# Design review: a helical minibinder against a bacterial macro domain

The target is a macro domain-containing protein from Alphaproteobacteria, and the sequence used may be one domain of it. Macro domains are best known for binding ADP-ribose and related molecules.

Target sequence: MPVAYEVHVGRIETLALDAIVNPANARLLPGGGADGAIRRAAGRELDLLLEQAGGLDEGAALVTPGFRLPAPWVVHTVAPIWPTGRPEREKTALLAQCYRSCIEAAANLQLKSIGFPAIGAGAYGWPITRAADIAISSTRDAIARFASLERVVFCCFTENDGAIYRARLSD

The binder is a 68-residue helical minibinder.

Starting design: MKLLFENFTPEEAKRLKEFLDSVKDNPSVKKILEDQLKLIAKFAKNGKSEEDLQEIKEAFFEALEKLR

A model of the two together, with the target as the first chain:
């Protein structure tokens, strides 16, 4: 059965999927945007647990319970910041690695569904079209290797971003 | 492995052992779960509240029960 790819315009912390992805920072400190919304909805126990992890490398994934979220699992990942002097291909490879690491973690737990925010597109400054291209191509590549997932939801905060993802999914 | 259970009651440890035995042939699942247990153990060692530890453990068990 092929994996269903969906675009949802809304708040990722409300999704009742097996896992949602948190766009964390490398120090795993409370941030804004989707990270802030996820942490507020999960409750303070998530913050307390993440303090013990001591950080997370760019491109890596860290799994935690969802606490008070509708999703029972959260997969935390860290994208590189876009407006830096680092080579573009290095940043691209690291963002692609975020999707691969998250899909691998979900498949290793034999989860059936996962939701992604637009990783990198907020305060980290990625142009949305580049972030969407990487999200979709990297997810498709990772899914080809794993059979457990049945649904992948790209959760965009705005309708404009949602339209960009939908156009790329239909190509 | 034995250190991962030290912050759990005998009943909780039995539940964890039964679950880990059920995934013993899948080292990737086991690794992820062991990483979770390590975080919980670090919290227990550094944590300030038994109530918070209990809530974290309960959330972990609830998430485990959602795996199929």

The binder's third and fourth helices covered most of the site. On the target, this surface combined a helical patch (R44, E45, L48, L49, Q52, A53), strand residues V63, T64, P65 and W73, the loop residues F67 and P72, and a second edge at A105, N108, L109 and Q110. It was largely greasy, with charge at R44 and E45 and polar groups at Q52 and N108.

In the starting design, binder I32 and L39 filled the middle of helix 3, while I56, F60 and A63 lined helix 4. Binder D52 formed a salt bridge with target R44 but also sat near E45, a like charge.

Structures and outcomes alike were computed: a structure prediction model's scoring of each interface decided the ranking, and nothing was measured.

## Trial 1: L39F, I56V, L67Q

This triple substitution touched both helices and the binder's C-terminal end. L39 had packed against target L49, Q52 and A53, I56 against E45 and F67, and L67 against W73 and L109.

The variant was expected to be a far weaker binder, and the starting design stayed in place. The model could not settle on a reliable placement, so no new contacts can be read. A polar Q67 probably suited W73 and L109 less well than leucine, but the three changes cannot be separated.

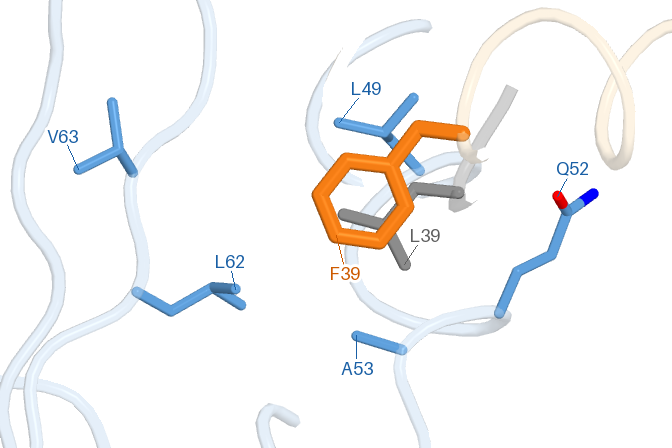
Close-up of L39F, with the old side chain gray, the new one orange and target residues, including L49, Q52 and A53, blue. Each close-up shows one of several predicted models, with close polar atoms joined by dashes; the text counts only contacts that most of the models share.

## Trial 2: K42R, F43Q, A59D

On helix 3, K42 had packed on target Q52 and hydrogen-bonded to its backbone, while F43 had lain against L48 and Q52. On helix 4, A59 had touched F67.

This combination ranked far lower than the best design so far, which was kept. Again the predicted placement was too uncertain to give contacts. Replacing aromatic F43 with polar glutamine likely cost greasy contact at L48, and D59 put a charge where alanine had met an aromatic ring. Which change mattered most is unknown.

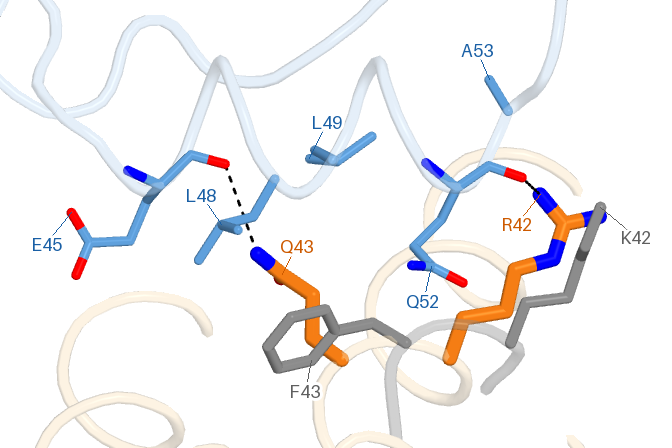
Close-up of K42R and F43Q near target L48 and Q52.

## Trial 3: A59G

This single substitution removed the small side chain of A59, in helix 4, which had packed on target F67.

The glycine variant was a better predicted binder and became the best design so far. G59 made only slight contact with target P65 and F67, so the gain did not come from more contact at this position. Binder D52 was also no longer counted as close to the like-charged E45. Relief of crowding is one possible explanation, though the contacts do not prove it.

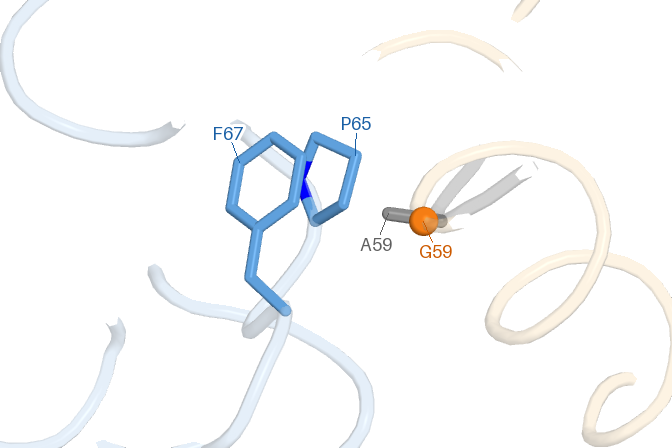
Close-up of A59G beside target P65 and F67.

## Trial 4: I32K, F43R, I56M

All three positions faced the target. I32 had packed on V63, N108 and L109, F43 on L48 and Q52, and I56 on E45.

Together, the substitutions were predicted to destabilize the complex severely, so the A59G design remained the reference. No dependable placement emerged. Two greasy side chains had become positively charged, which probably suited V63, L109 and L48 poorly; the share owed to I56M cannot be told.

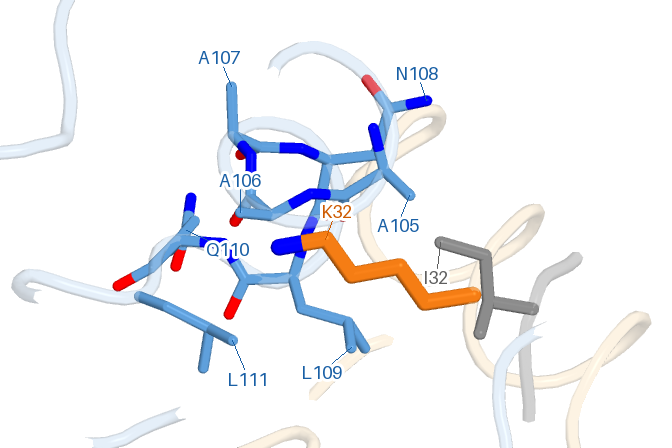
Close-up of I32K, laid onto the earlier design's pose, near target A105, N108 and L109.

## Trial 5: L39Y

L39 sat in the middle of helix 3, against target L49, Q52 and A53. Here it was changed alone, to a larger aromatic residue carrying a hydroxyl group.

Despite being a single change, it made for a far poorer predicted binder, and the best design so far was unchanged. Y39 kept all three of the leucine's contacts and added L62. Elsewhere, binder V29 lost its packing on Q110 and I32 lost N108. The larger side chain may have disturbed the fit along the helix, since local contact alone would not predict such a drop.

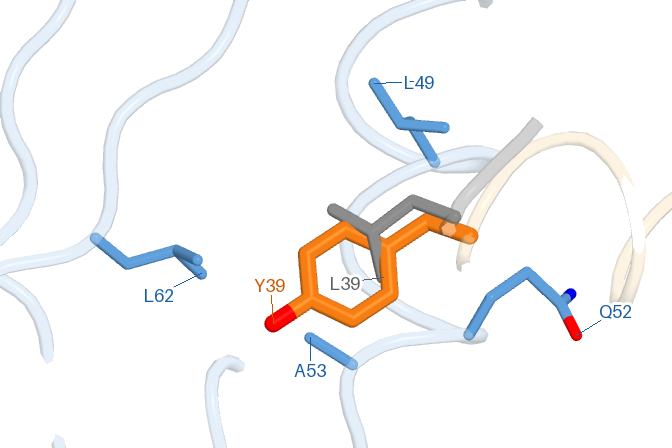
Close-up of L39Y with target L49, Q52, A53 and L62.

## Trial 6: E55A, A63Y, L67M

E55 had packed on target E45 despite the like charges. A63 had sat among P65, P72 and W73, and L67 had packed on W73.

The triple variant ranked far lower and was not carried forward. The model gave no trustworthy placement for it. Tyrosine is much bulkier than alanine, so crowding at position 63 is a plausible cause, but E55A and L67M came with it and cannot be cleared or blamed.

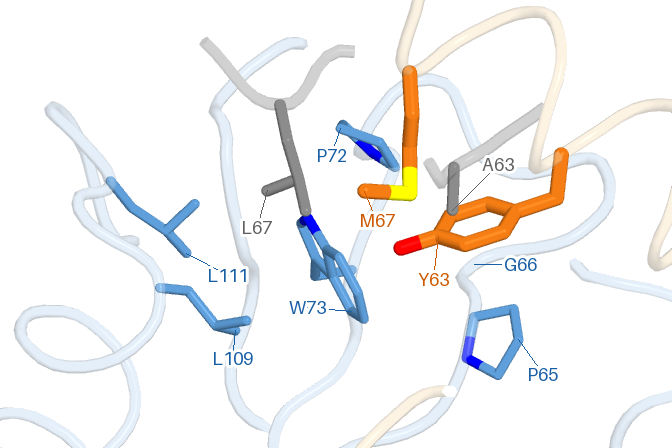
Close-up of A63Y and L67M around target P65, P72 and W73.

## Trial 7: K42H, I56L, L64F

K42 had both packed on target Q52 and hydrogen-bonded to its backbone. I56 had packed on E45, and L64 had made only a light contact with W73.

This set was expected to give a far weaker binder, leaving the A59G design in front. H42 still packed on Q52, but the hydrogen bond was gone. L56 reached E45, L49 and F67, more than isoleucine had, while F64 gained nothing. V29 also lost Q110. The missing hydrogen bond may have contributed; the wider reach of L56 did not rescue the combination.

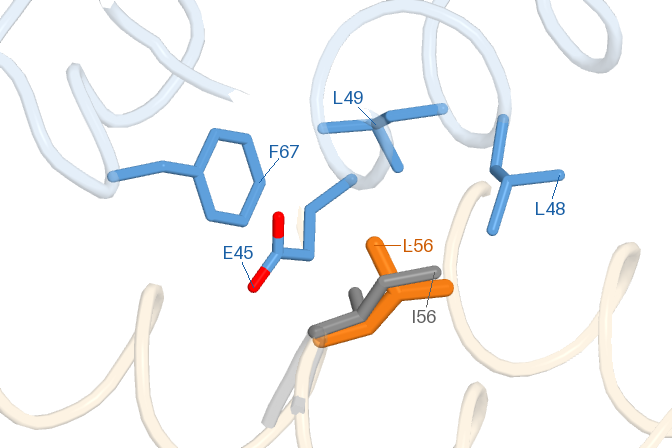
Close-up of I56L near target E45, L48, L49 and F67.

## Trial 8: S28L, E55Q, I56Y

S28, on helix 3, had packed on target N108. On helix 4, E55 and I56 had both packed on E45.

The combination was predicted to destabilize the complex by a large margin, and the reference did not change. Its placement was too doubtful to yield contacts. Swapping E55 for neutral glutamine removed a like charge near E45, yet this did not save the variant. The bulk of Y56 or L28 may have been poorly accommodated, but the trial cannot say which.

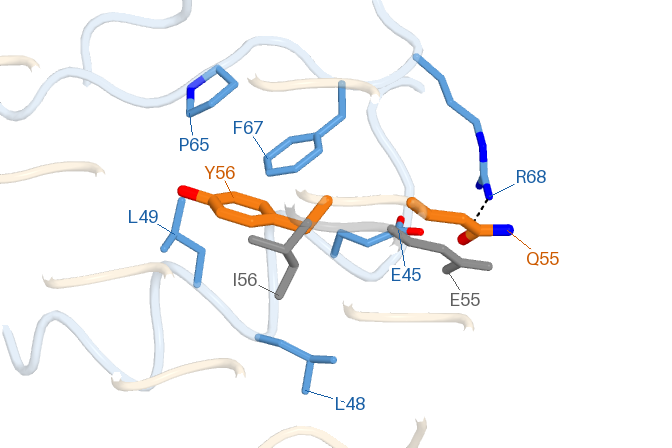
Close-up of E55Q and I56Y near target E45, L48 and F67.

## Trial 9: K42I, L67M

K42 again had its packing and hydrogen bond at target Q52 to lose, and L67 its packing on W73.

This pair ranked far below the best design so far, which was retained. I42 barely met Q52 and could not replace the lysine's side-chain hydrogen bond. M67, by contrast, packed on both W73 and L109. The likelier weakness was therefore greasy isoleucine beside polar Q52, although the two substitutions were never separated.

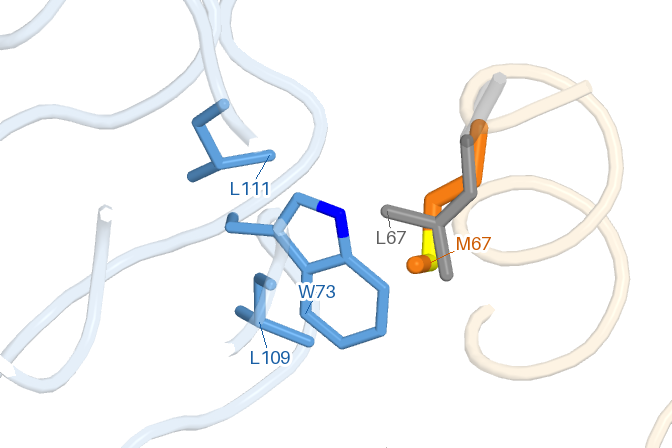
Close-up of L67M beside target W73 and L109.

## Trial 10: N26K, V29M

N26, in the loop before helix 3, had only lightly touched target N108 and Q110. V29, at the start of that helix, had packed on L109 and Q110.

The double variant was a better predicted binder and became the new best. K26 now packed on Q110 and hydrogen-bonded to it, while M29 kept both of the valine's contacts. Elsewhere, Q36 exchanged its hydrogen bond to the backbone of V63 for packing on V63 and T64, and I32 lost N108. The longer, polar-tipped lysine probably suited Q110, but the gain belongs to the pair.

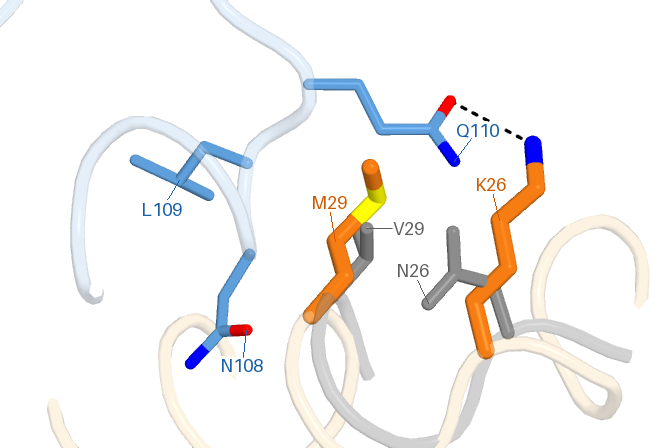
Close-up of N26K and V29M with target N108, L109 and Q110.

## Trial 11: G59E

Position 59 was revisited alone. Its glycine had made only slight contact with target P65 and F67, and the substitution placed a long, acidic side chain there.

The variant ranked lower, so G59 was kept. E59 did pack on F67, I32 gained A105, and Q36 regained its hydrogen bond to the backbone of V63 while losing its packing there and on T64. D52 also came close to like-charged E45 again. A negative charge against aromatic F67 is probably a poor match, and extra contact did not make up for it.

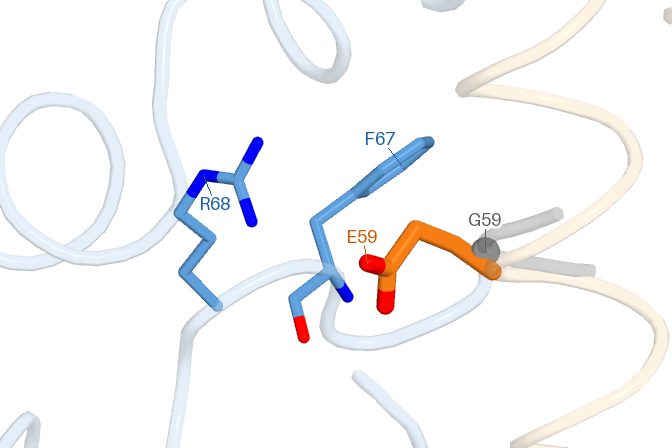
Close-up of G59E near target F67 and R68.

## Trial 12: Q36T, K48L, L64F

Q36, on helix 3, had packed on target V63 and T64. K48, in a loop, had no steady contact with the target, and L64 touched W73 only lightly.

Taken together, these changes were expected to make a weaker binder, and the trial 10 design was kept. T36 packed on P65 instead of V63 and T64, L48 remained without target contact, and F64 did no more than leucine. I32 gained A105, and L33 gained W73 and L109. The shorter threonine may have covered V63 less well, but the result cannot be pinned on it.

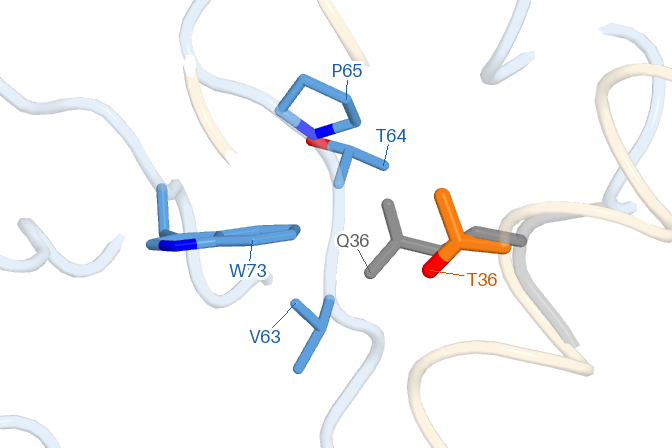
Close-up of Q36T near target V63, T64, P65 and W73.

## Trial 13: K66R

K66, near the end of helix 4, had packed on target P72. The substitution kept its positive charge.

The two versions ranked about level, and K66 was retained. R66 packed on P72 just as lysine had, consistent with the similar size and charge of the two side chains.

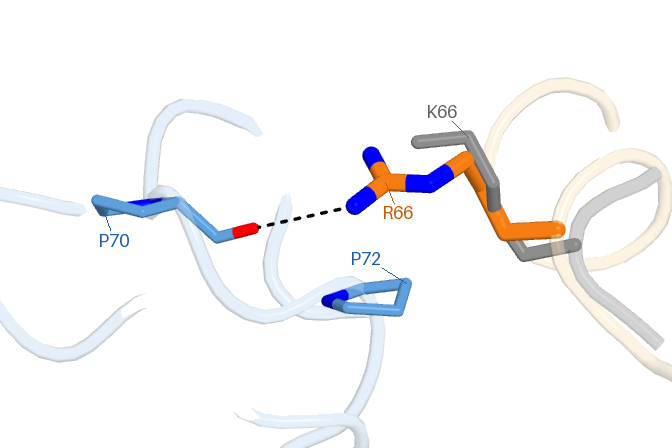
Close-up of K66R beside target P70 and P72.

## Trial 14: K48Q

K48 sat in a loop without steady target contact, so this substitution tested the loss of a charge at the edge of the interface.

Predicted binding was essentially unchanged, and the best design so far stayed as it was. Q48 made no steady contact either, although I32 regained N108. The position's distance from the target probably explains its tolerance.

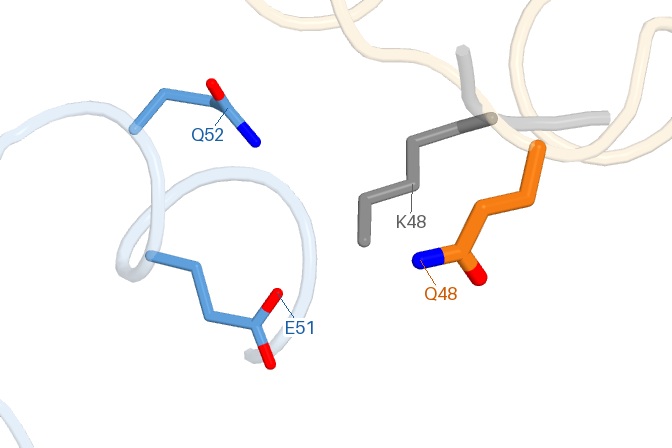
Close-up of K48Q with target E51 and Q52.

## Trial 15: K2E, K30I, Q36I

Neither K2, in helix 1, nor K30, in helix 3, had touched the target steadily. Q36 had packed on target V63 and T64.

The triple variant was predicted to stabilize the complex and replaced the best design so far. I36 packed on V63 and P65, while E2 and I30 still made no steady contact. I32 gained A105 and I56 gained L48, but K42 lost its hydrogen bond to the backbone of Q52. Greasy isoleucine likely suited V63 and P65, though K2E and K30I may have helped in ways the contacts do not show.

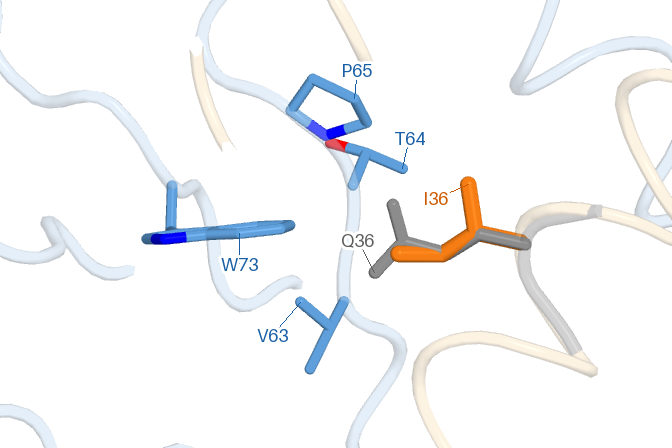
Close-up of Q36I with target V63, T64, P65 and W73.

## Trial 16: A41K

A41, on helix 3, made no steady contact with the target. Lysine added length and positive charge.

The variant was an equal predicted binder, so A41 was retained. K41 did not reach the target, and the one listed gain was I32 packing on N108. A side chain pointing away from the interface would be expected to matter little.

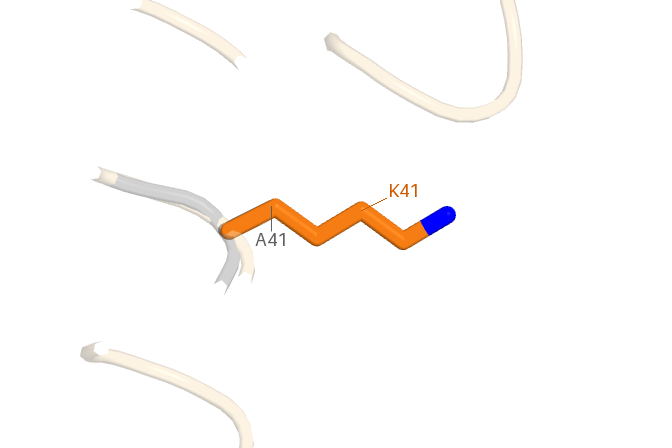
Close-up of A41K, with no target residue near enough to be drawn.

## The final design

The trial 15 design finished as the overall best. It was predicted to bind far better than the starting design, with a confidently modelled interface. It carried K2E, N26K, V29M, K30I, Q36I and A59G.

Final design: MELLFENFTPEEAKRLKEFLDSVKDKPSMIKILEDILKLIAKFAKNGKSEEDLQEIKEGFFEALEKLR

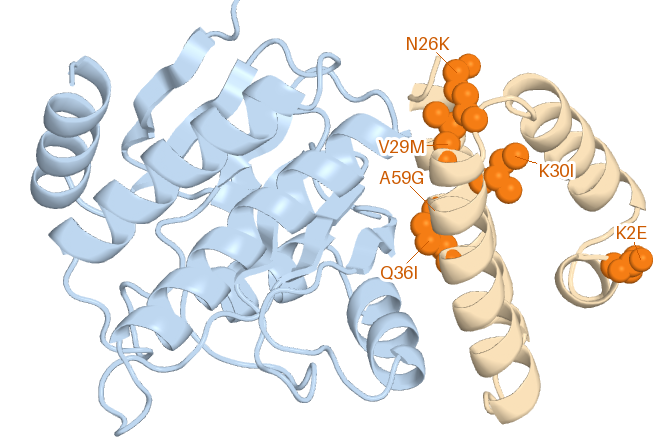
The whole final complex, with the target pale blue, the binder pale orange and the side chains that differ from the start shown as orange spheres.

## What this target wants from a binder

The predictions favor a greasy central stripe on helix 3. Leucine at 39 has the firmest support, because L39Y alone brought a large drop even with its contacts kept. Isoleucine at 36 looks suited to V63 and P65, but it arrived with two other changes. I32 and F43 are best left greasy; the charged or polar replacements tried there all failed, always in combination.

At position 42, lysine is the cautious choice beside Q52. Arginine, histidine and isoleucine all appeared in much poorer combinations, yet the final design lacks lysine's earlier hydrogen bond, so that bond does not seem essential. Near Q110, K26 and M29 are favored as a pair.

On helix 4, position 59 favors glycine: it outranked alanine, and glutamate in its place ranked lower. I56 and a small A63 also deserve caution, since every set that altered them fell far behind, as did those altering L67. D52, with its salt bridge to R44, and F60, against P65, were never tested and are sensible to keep.

Avoid adding bulk or charge at packed positions merely to gain contacts; L39Y and G59E both held or gained local contact and still ranked lower. Positions 41, 48 and 66 tolerated the single changes tried, leaving room there to adjust other properties.